User: The target is a bacterial TusA family sulfurtransferase.

Target sequence: MSGSIKPNFFLDISSDFCPMTFVKTKLQLQKMASGEILEVKLSEGEPLESVPENVELDGHKIISIKPNGNDSRVLIKKA

Starting nanobody sequence: QVQLQESGGGLVQPGGSLRLSCAASGTDLSTHSNGWYRQAPGKERELVASIYSYGRLWYAESVEGRFTISRDNVKNTLYLQMNSLKPEDTAMYYCRDFSYASWGQGTQVTVSS

Predicted complex (target, then binder):
Amino acid sequence: MSGSIKPNFFLDISSDFCPMTFVKTKLQLQKMASGEILEVKLSEGEPLESVPENVELDGHKIISIKPNGNDSRVLIKKA
Amino acid sequence: QVQLQESGGGLVQPGGSLRLSCAASGTDLSTHSNGWYRQAPGKERELVASIYSYGRLWYAESVEGRFTISRDNVKNTLYLQMNSLKPEDTAMYYCRDFSYASWGQGTQVTVSS
Repeated sequence: MSGSIKPNFFLDISSDFCPMTFVKTKLQLQKMASGEILEVKLSEGEPLESVPENVELDGHKIISIKPNGNDSRVLIKKA
Repeated sequence: QVQLQESGGGLVQPGGSLRLSCAASGTDLSTHSNGWYRQAPGKERELVASIYSYGRLWYAESVEGRFTISRDNVKNTLYLQMNSLKPEDTAMYYCRDFSYASWGQGTQVTVSS
């Protein structure tokens, strides 16, 4: 049950580069209501290093990060 | 090439402690974000703890308050101190430098019933 969190929104930034990775993530989160869940698919390297950190600095919560091939799926709870 | 060698796993009783180590070569862990993942039987691999490149820490809710991640930049080694272990922590544990896609063989942690 607890491992079956369903995201309200999905964003695929696996083909994006800095700064668009975080910009797109931030813009999507800004459209969401508090408590809604965003799943982000992002590439490894700089996006995996920076996007989760910057999202938390903006006050949102990282719920999980799971690898998927050369990408990762990040669940974010809007503050 | 990046190589990661996990160690320190084993069999432990519920409530026990283990300290995992991850020796890295081919990368400087201090210049990247890195962390520990785990994979329980039949489940997806998931991040449980990480250090971001500027030193900020993150923990999954299921381990917060029980696990502590740290890094020795001189030895280029990542650690995971696991306290108050529970049967649900039973998994293969992997370390990872987030800049690279490679995985090591992992180290098995088994918390006995």

Model: Every structure and effect on binding here is computed, not measured.

User: Do Tyr54Arg and Phe98Ile make this nanobody a weaker binder?

Model: No, a far stronger one in prediction, and this design becomes the running best. In the binder's CDR2, Tyr54 only grazes target Glu53, whereas arginine forms a salt bridge with it and hydrogen-bonds to target Asn54. In CDR3, Ile98 still packs against target Leu48 but loses a backbone hydrogen bond to Gly45. Charge pairing plausibly helps, though neither substitution is isolated.

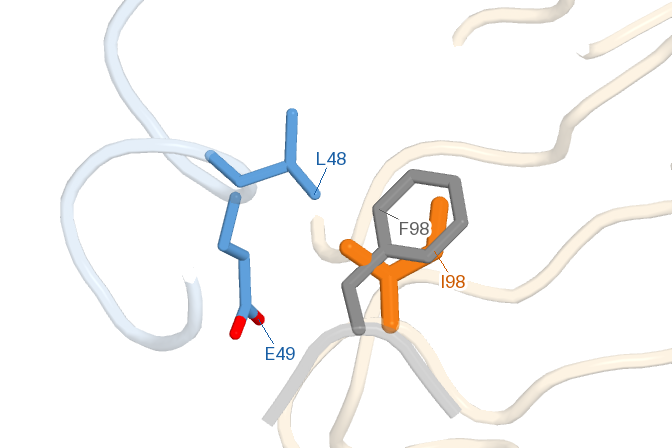
Phe98Ile near target Leu48 and Glu49, with the old side chain gray, the new orange and target residues blue. Throughout, dashed lines are the polar contacts of just the one model drawn; the description keeps to bonds found in a majority of the models.

User: How do Arg54Glu and Arg96Lys affect recognition?

Model: Predicted recognition suffers greatly. The replaced arginines, in CDR2 and CDR3, pair with target Glu53 and Glu44 respectively. No reliable pose emerges, so repulsion between the new glutamate and target Glu53 is only an inference.

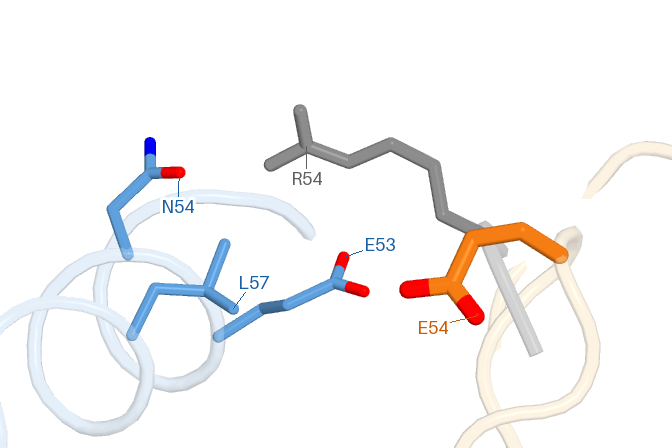
Arg54Glu overlaid on the earlier pose, near target Glu53 and Asn54.

User: With Ser99Arg, would the binder hold on more firmly?

Model: Yes, more firmly in the model, making this the running best. In CDR3, serine hydrogen-bonds to target Glu49; arginine makes a salt bridge there and lies against both Glu49 and Glu46. Its reach and charge appear to suit this acidic patch. Binder Ser53 and Arg54 also gain hydrogen bonds to target Glu53.

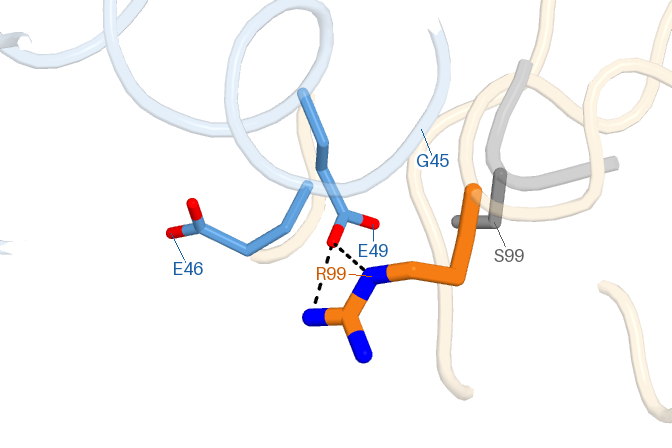
Ser99Arg near target Gly45, Glu46 and Glu49.

User: Do Thr31Ser and Tyr52Gly improve binding?

Model: No, predicted binding worsens. Binder Tyr52 in CDR2 rests against target Pro52, Glu53 and Glu56, hydrogen-bonding to the last, while CDR1's Thr31 only brushes target Glu49. Neither replacement keeps a steady contact, and losing the ring is the likelier cost.

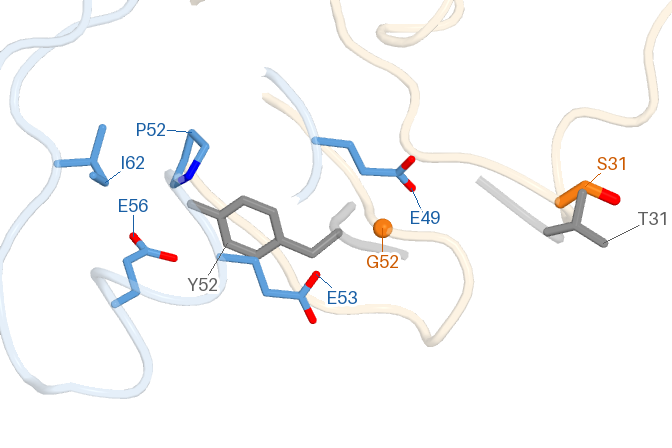
Tyr52Gly and Thr31Ser near target Glu49, Pro52, Glu53 and Glu56.

User: Do Tyr52Trp and Trp58His confer better recognition?

Model: No, computed recognition worsens. Binder Trp52 keeps the hydrogen bond to target Glu56 and reaches Ile65. Also in CDR2, His58 stays against target Ile62 but trades tryptophan's hydrogen bond to that residue's backbone for one to Glu56. That may be a poor exchange, though either substitution could be responsible.

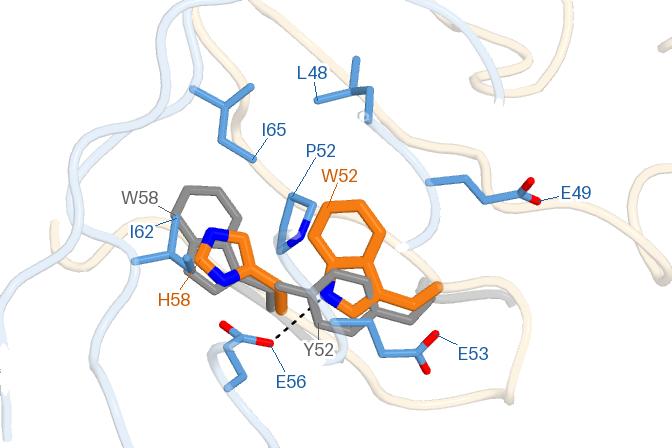
Tyr52Trp and Trp58His near target Glu56, Ile62 and Ile65.

User: What consequence do Arg54Glu and Arg99Leu have?

Model: Binding is predicted to become far weaker. The arginines that pair with target Glu53 and Glu49 are gone, and no dependable pose emerges. An acid and a hydrophobic side chain probably match this negative surface poorly.

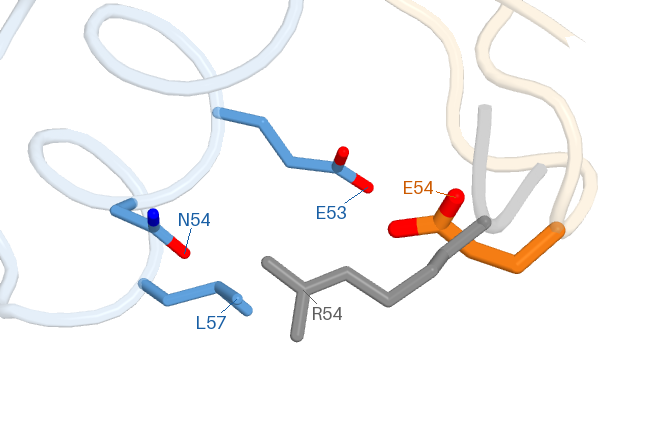
Arg54Glu superimposed on the earlier pose, near target Glu53, Asn54 and Leu57.

User: Do Ser33Ala and Ser53Arg weaken the binder?

Model: No, predicted binding is about unchanged, and the running best stays. In CDR1, alanine preserves serine's packing and backbone hydrogen bond with target Glu49, suggesting the hydroxyl is dispensable. In CDR2, Arg53 gives up a hydrogen bond to target Glu53 for a salt bridge with Glu49.

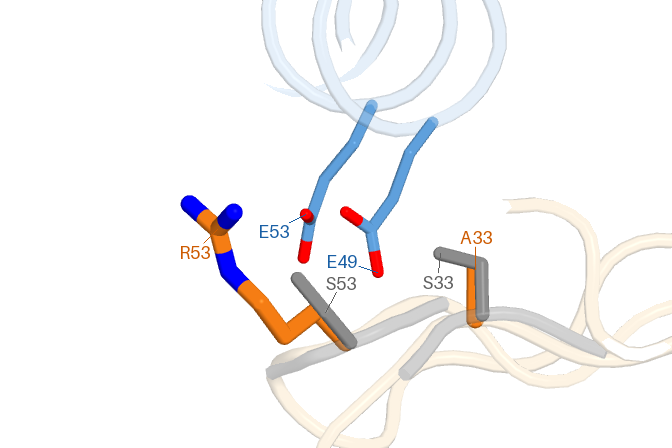
Ser53Arg and Ser33Ala near target Glu49 and Glu53.

User: What is the effect of Thr31Ala and Arg54Lys on recognition?

Model: Modelled recognition looks essentially the same. Binder position 31 remains peripheral. Lysine keeps the packing and backbone hydrogen bond with target Glu53, without arginine's salt bridge or its bond to target Asn54. Positive charge may matter more here than those particular links.

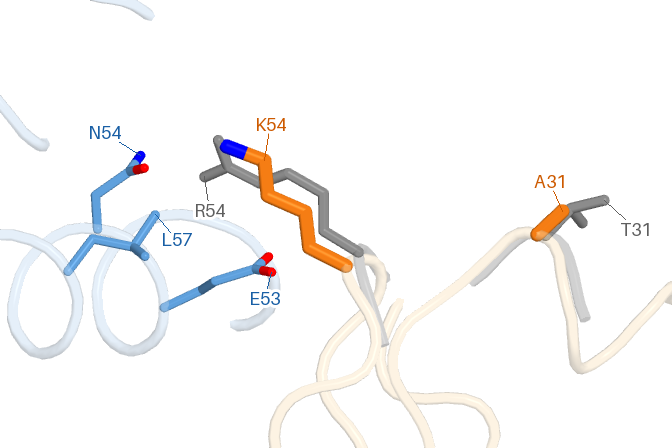
Arg54Lys and Thr31Ala near target Glu53 and Asn54.

User: Would Tyr52Leu and Arg99Tyr give a firmer hold?

Model: No, a much looser one is predicted. Of tyrosine's target partners, binder Leu52 keeps only Glu53, and it has no hydroxyl for Glu56. Binder Tyr99 still lies against target Glu46 and Glu49 but cannot form the salt bridge. Both losses may contribute.

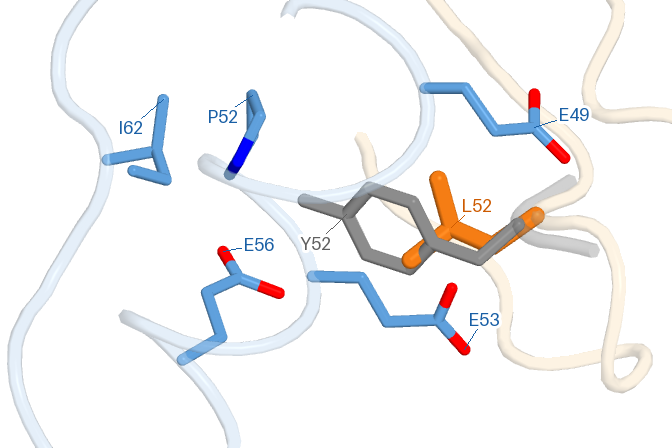
Tyr52Leu near target Pro52, Glu53 and Glu56.

User: Does Arg56Trp improve binding?

Model: No, it makes predicted binding far worse. This CDR2 arginine hardly meets target Glu56 and Leu57, whereas tryptophan presses against Pro52, Glu53 and Glu56. The pose shifts, costing binder Ser33 its backbone bond to target Glu49, and framework Arg45 and Glu46 their packing against target Pro67 and Lys66. The added bulk seems to disturb the wider interface.

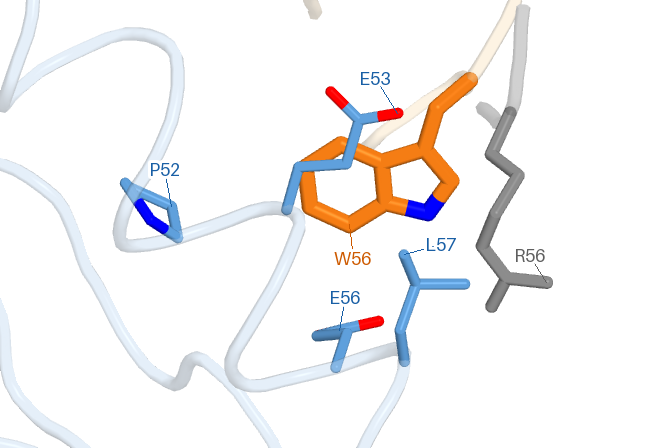
Arg56Trp near target Pro52, Glu53, Glu56 and Leu57.

User: Does Arg56Asn confer improved recognition?

Model: No, predicted recognition is essentially unaffected. Asparagine stays at the margin like arginine, just brushing target Leu57. Binder Arg54 loses its salt bridge to target Glu53 while gaining contact with Leu57, again suggesting that this bridge is not essential.

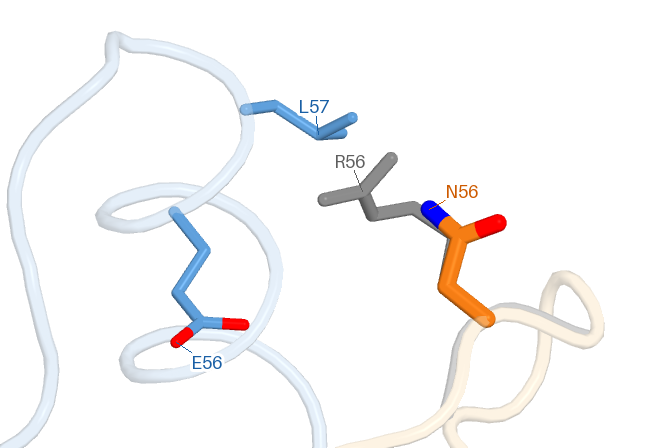
Arg56Asn near target Glu56 and Leu57.

User: What does Arg99Lys do to binding?

Model: Computed binding becomes weaker. Lysine only skims target Gly45 and Glu49, losing arginine's packing and salt bridge. Charge alone seems insufficient here; arginine's longer reach and flat guanidinium group probably matter.

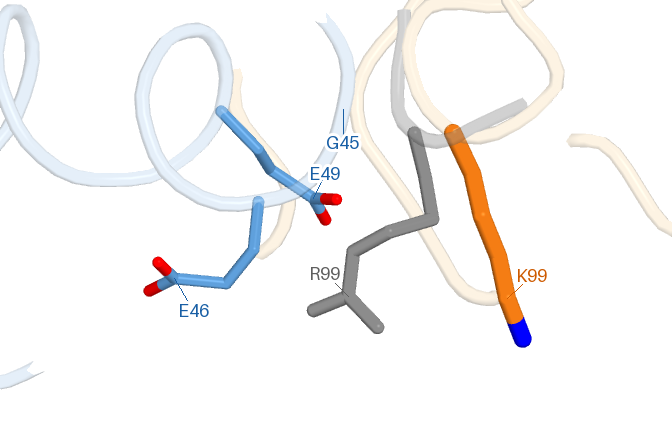
Arg99Lys near target Gly45, Glu46 and Glu49.

User: Do Tyr52Arg and Arg54Lys make a weaker binder?

Model: No, expected binding is about the same, so neither is carried forward. Binder Arg52 loses target Pro52 but keeps Glu53 and replaces the hydrogen bond to Glu56 with a salt bridge, which may compensate. Binder Lys54 retains just the backbone bond to target Glu53.

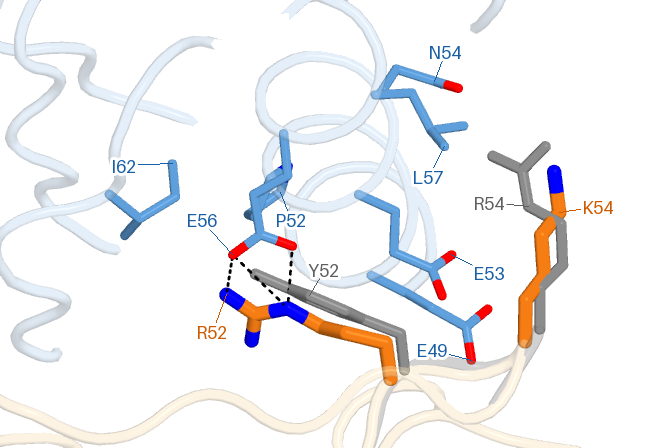
Tyr52Arg and Arg54Lys near target Pro52, Glu53, Asn54 and Glu56.

User: How does recognition respond to Ser33Leu and Arg54Gly?

Model: It suffers greatly in prediction. Binder Leu33 touches target Glu49 without the backbone hydrogen bond, and glycine loses arginine's hold on target Glu53 and Asn54. Binder Tyr52 also parts from target Pro52 and Glu56. The substitutions' shares cannot be separated.

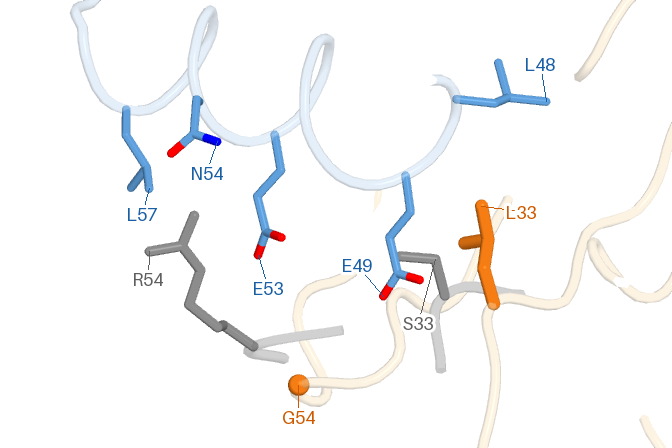
Arg54Gly and Ser33Leu near target Glu49, Glu53 and Asn54.

User: Would the binder grip more firmly with Ser33Leu and Ser53Gly?

Model: No, far less firmly, as modelled. Both serines contact target Glu49 in the running best, and binder Ser53 hydrogen-bonds to target Glu53. Leucine might crowd the site and glycine loosen CDR2, but there is no trustworthy pose to show it.

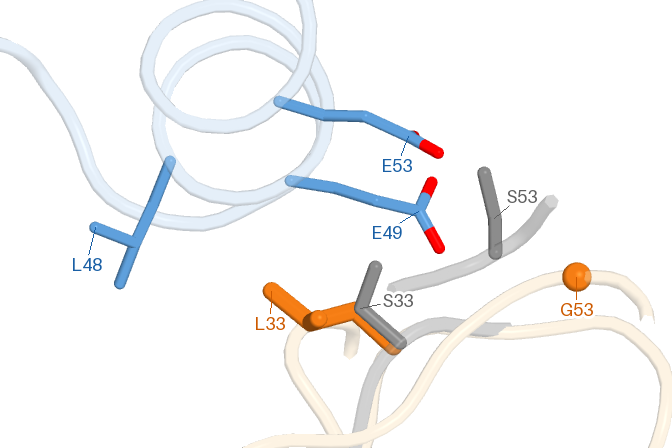
Ser33Leu and Ser53Gly overlaid on the earlier pose, near target Glu49 and Glu53.

User: Do Arg96His and Arg99Asn improve binding?

Model: No, they make predicted binding worse. Binder His96 exchanges the salt bridge with target Glu44 for a hydrogen bond, while Asn99 leaves target Glu46 and Glu49 and scarcely reaches Gly45. Removing positive charge from CDR3 is a likely cause.

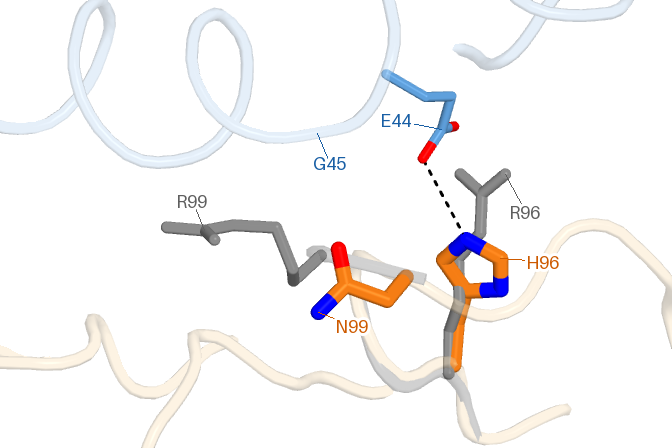
Arg99Asn and Arg96His near target Glu44 and Gly45, with the old binder overlaid on the new pose.

User: Do Tyr52Lys and Arg99Asn bring better recognition?

Model: No, predicted recognition worsens sharply. Binder Lys52 turns to target Glu49, abandoning tyrosine's contacts with Pro52, Glu53 and Glu56. Binder Asn99 again only grazes target Gly45, and binder Ser33 loses its backbone bond to target Glu49. These losses probably add up.

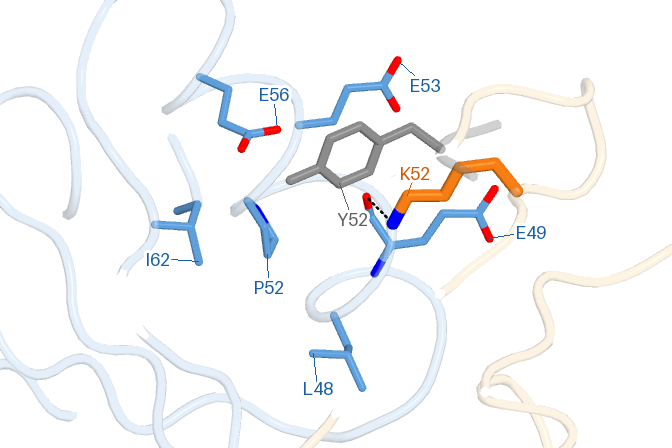
Tyr52Lys near target Glu49, Pro52, Glu53 and Glu56.

User: Which design is best overall, and what does this target want?

Model: The best carries Tyr54Arg, Phe98Ile and Ser99Arg, and is predicted to bind far better than the start.

Final sequence: QVQLQESGGGLVQPGGSLRLSCAASGTDLSTHSNGWYRQAPGKERELVASIYSRGRLWYAESVEGRFTISRDNVKNTLYLQMNSLKPEDTAMYYCRDIRYASWGQGTQVTVSS

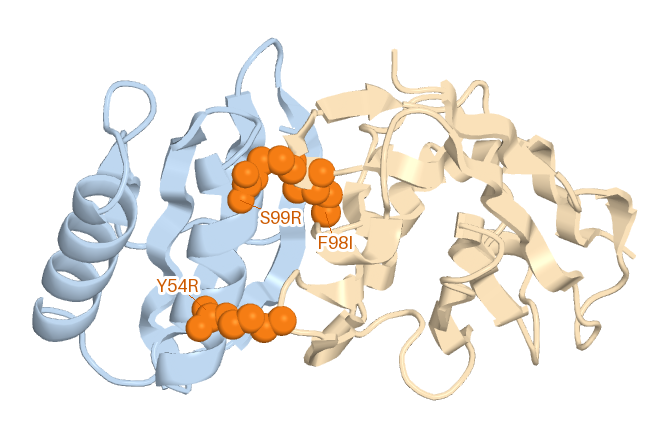
The final complex, target pale blue and binder pale orange, with side chains changed from the start as orange spheres.

The predictions favor well-placed positive charge facing the target's glutamates: arginine at binder position 99 for target Glu49, arginine at 96 for Glu44, and arginine or lysine at 54 beside Glu53. Of these, only position 99 is varied alone.

They also favor tyrosine, or possibly arginine, at binder position 52 to span target Glu53 and Glu56, and a small residue at 33 that preserves the backbone bond to target Glu49. Binder Trp58 and Ile98 supply hydrophobic packing against target Ile62 and Leu48. The unvaried framework contributes too: its Leu47 meets target Ile65, its Glu44 pairs with target Lys66 and Arg73, and its Tyr37, Arg45 and Trp103 rest against target Pro67.

On the binder, the predictions disfavor tryptophan at 56 and even the conservative lysine at 99. Paired substitutions also argue against glutamate or glycine at 54, leucine at 33, and residues at 52 that lose touch with target Glu56.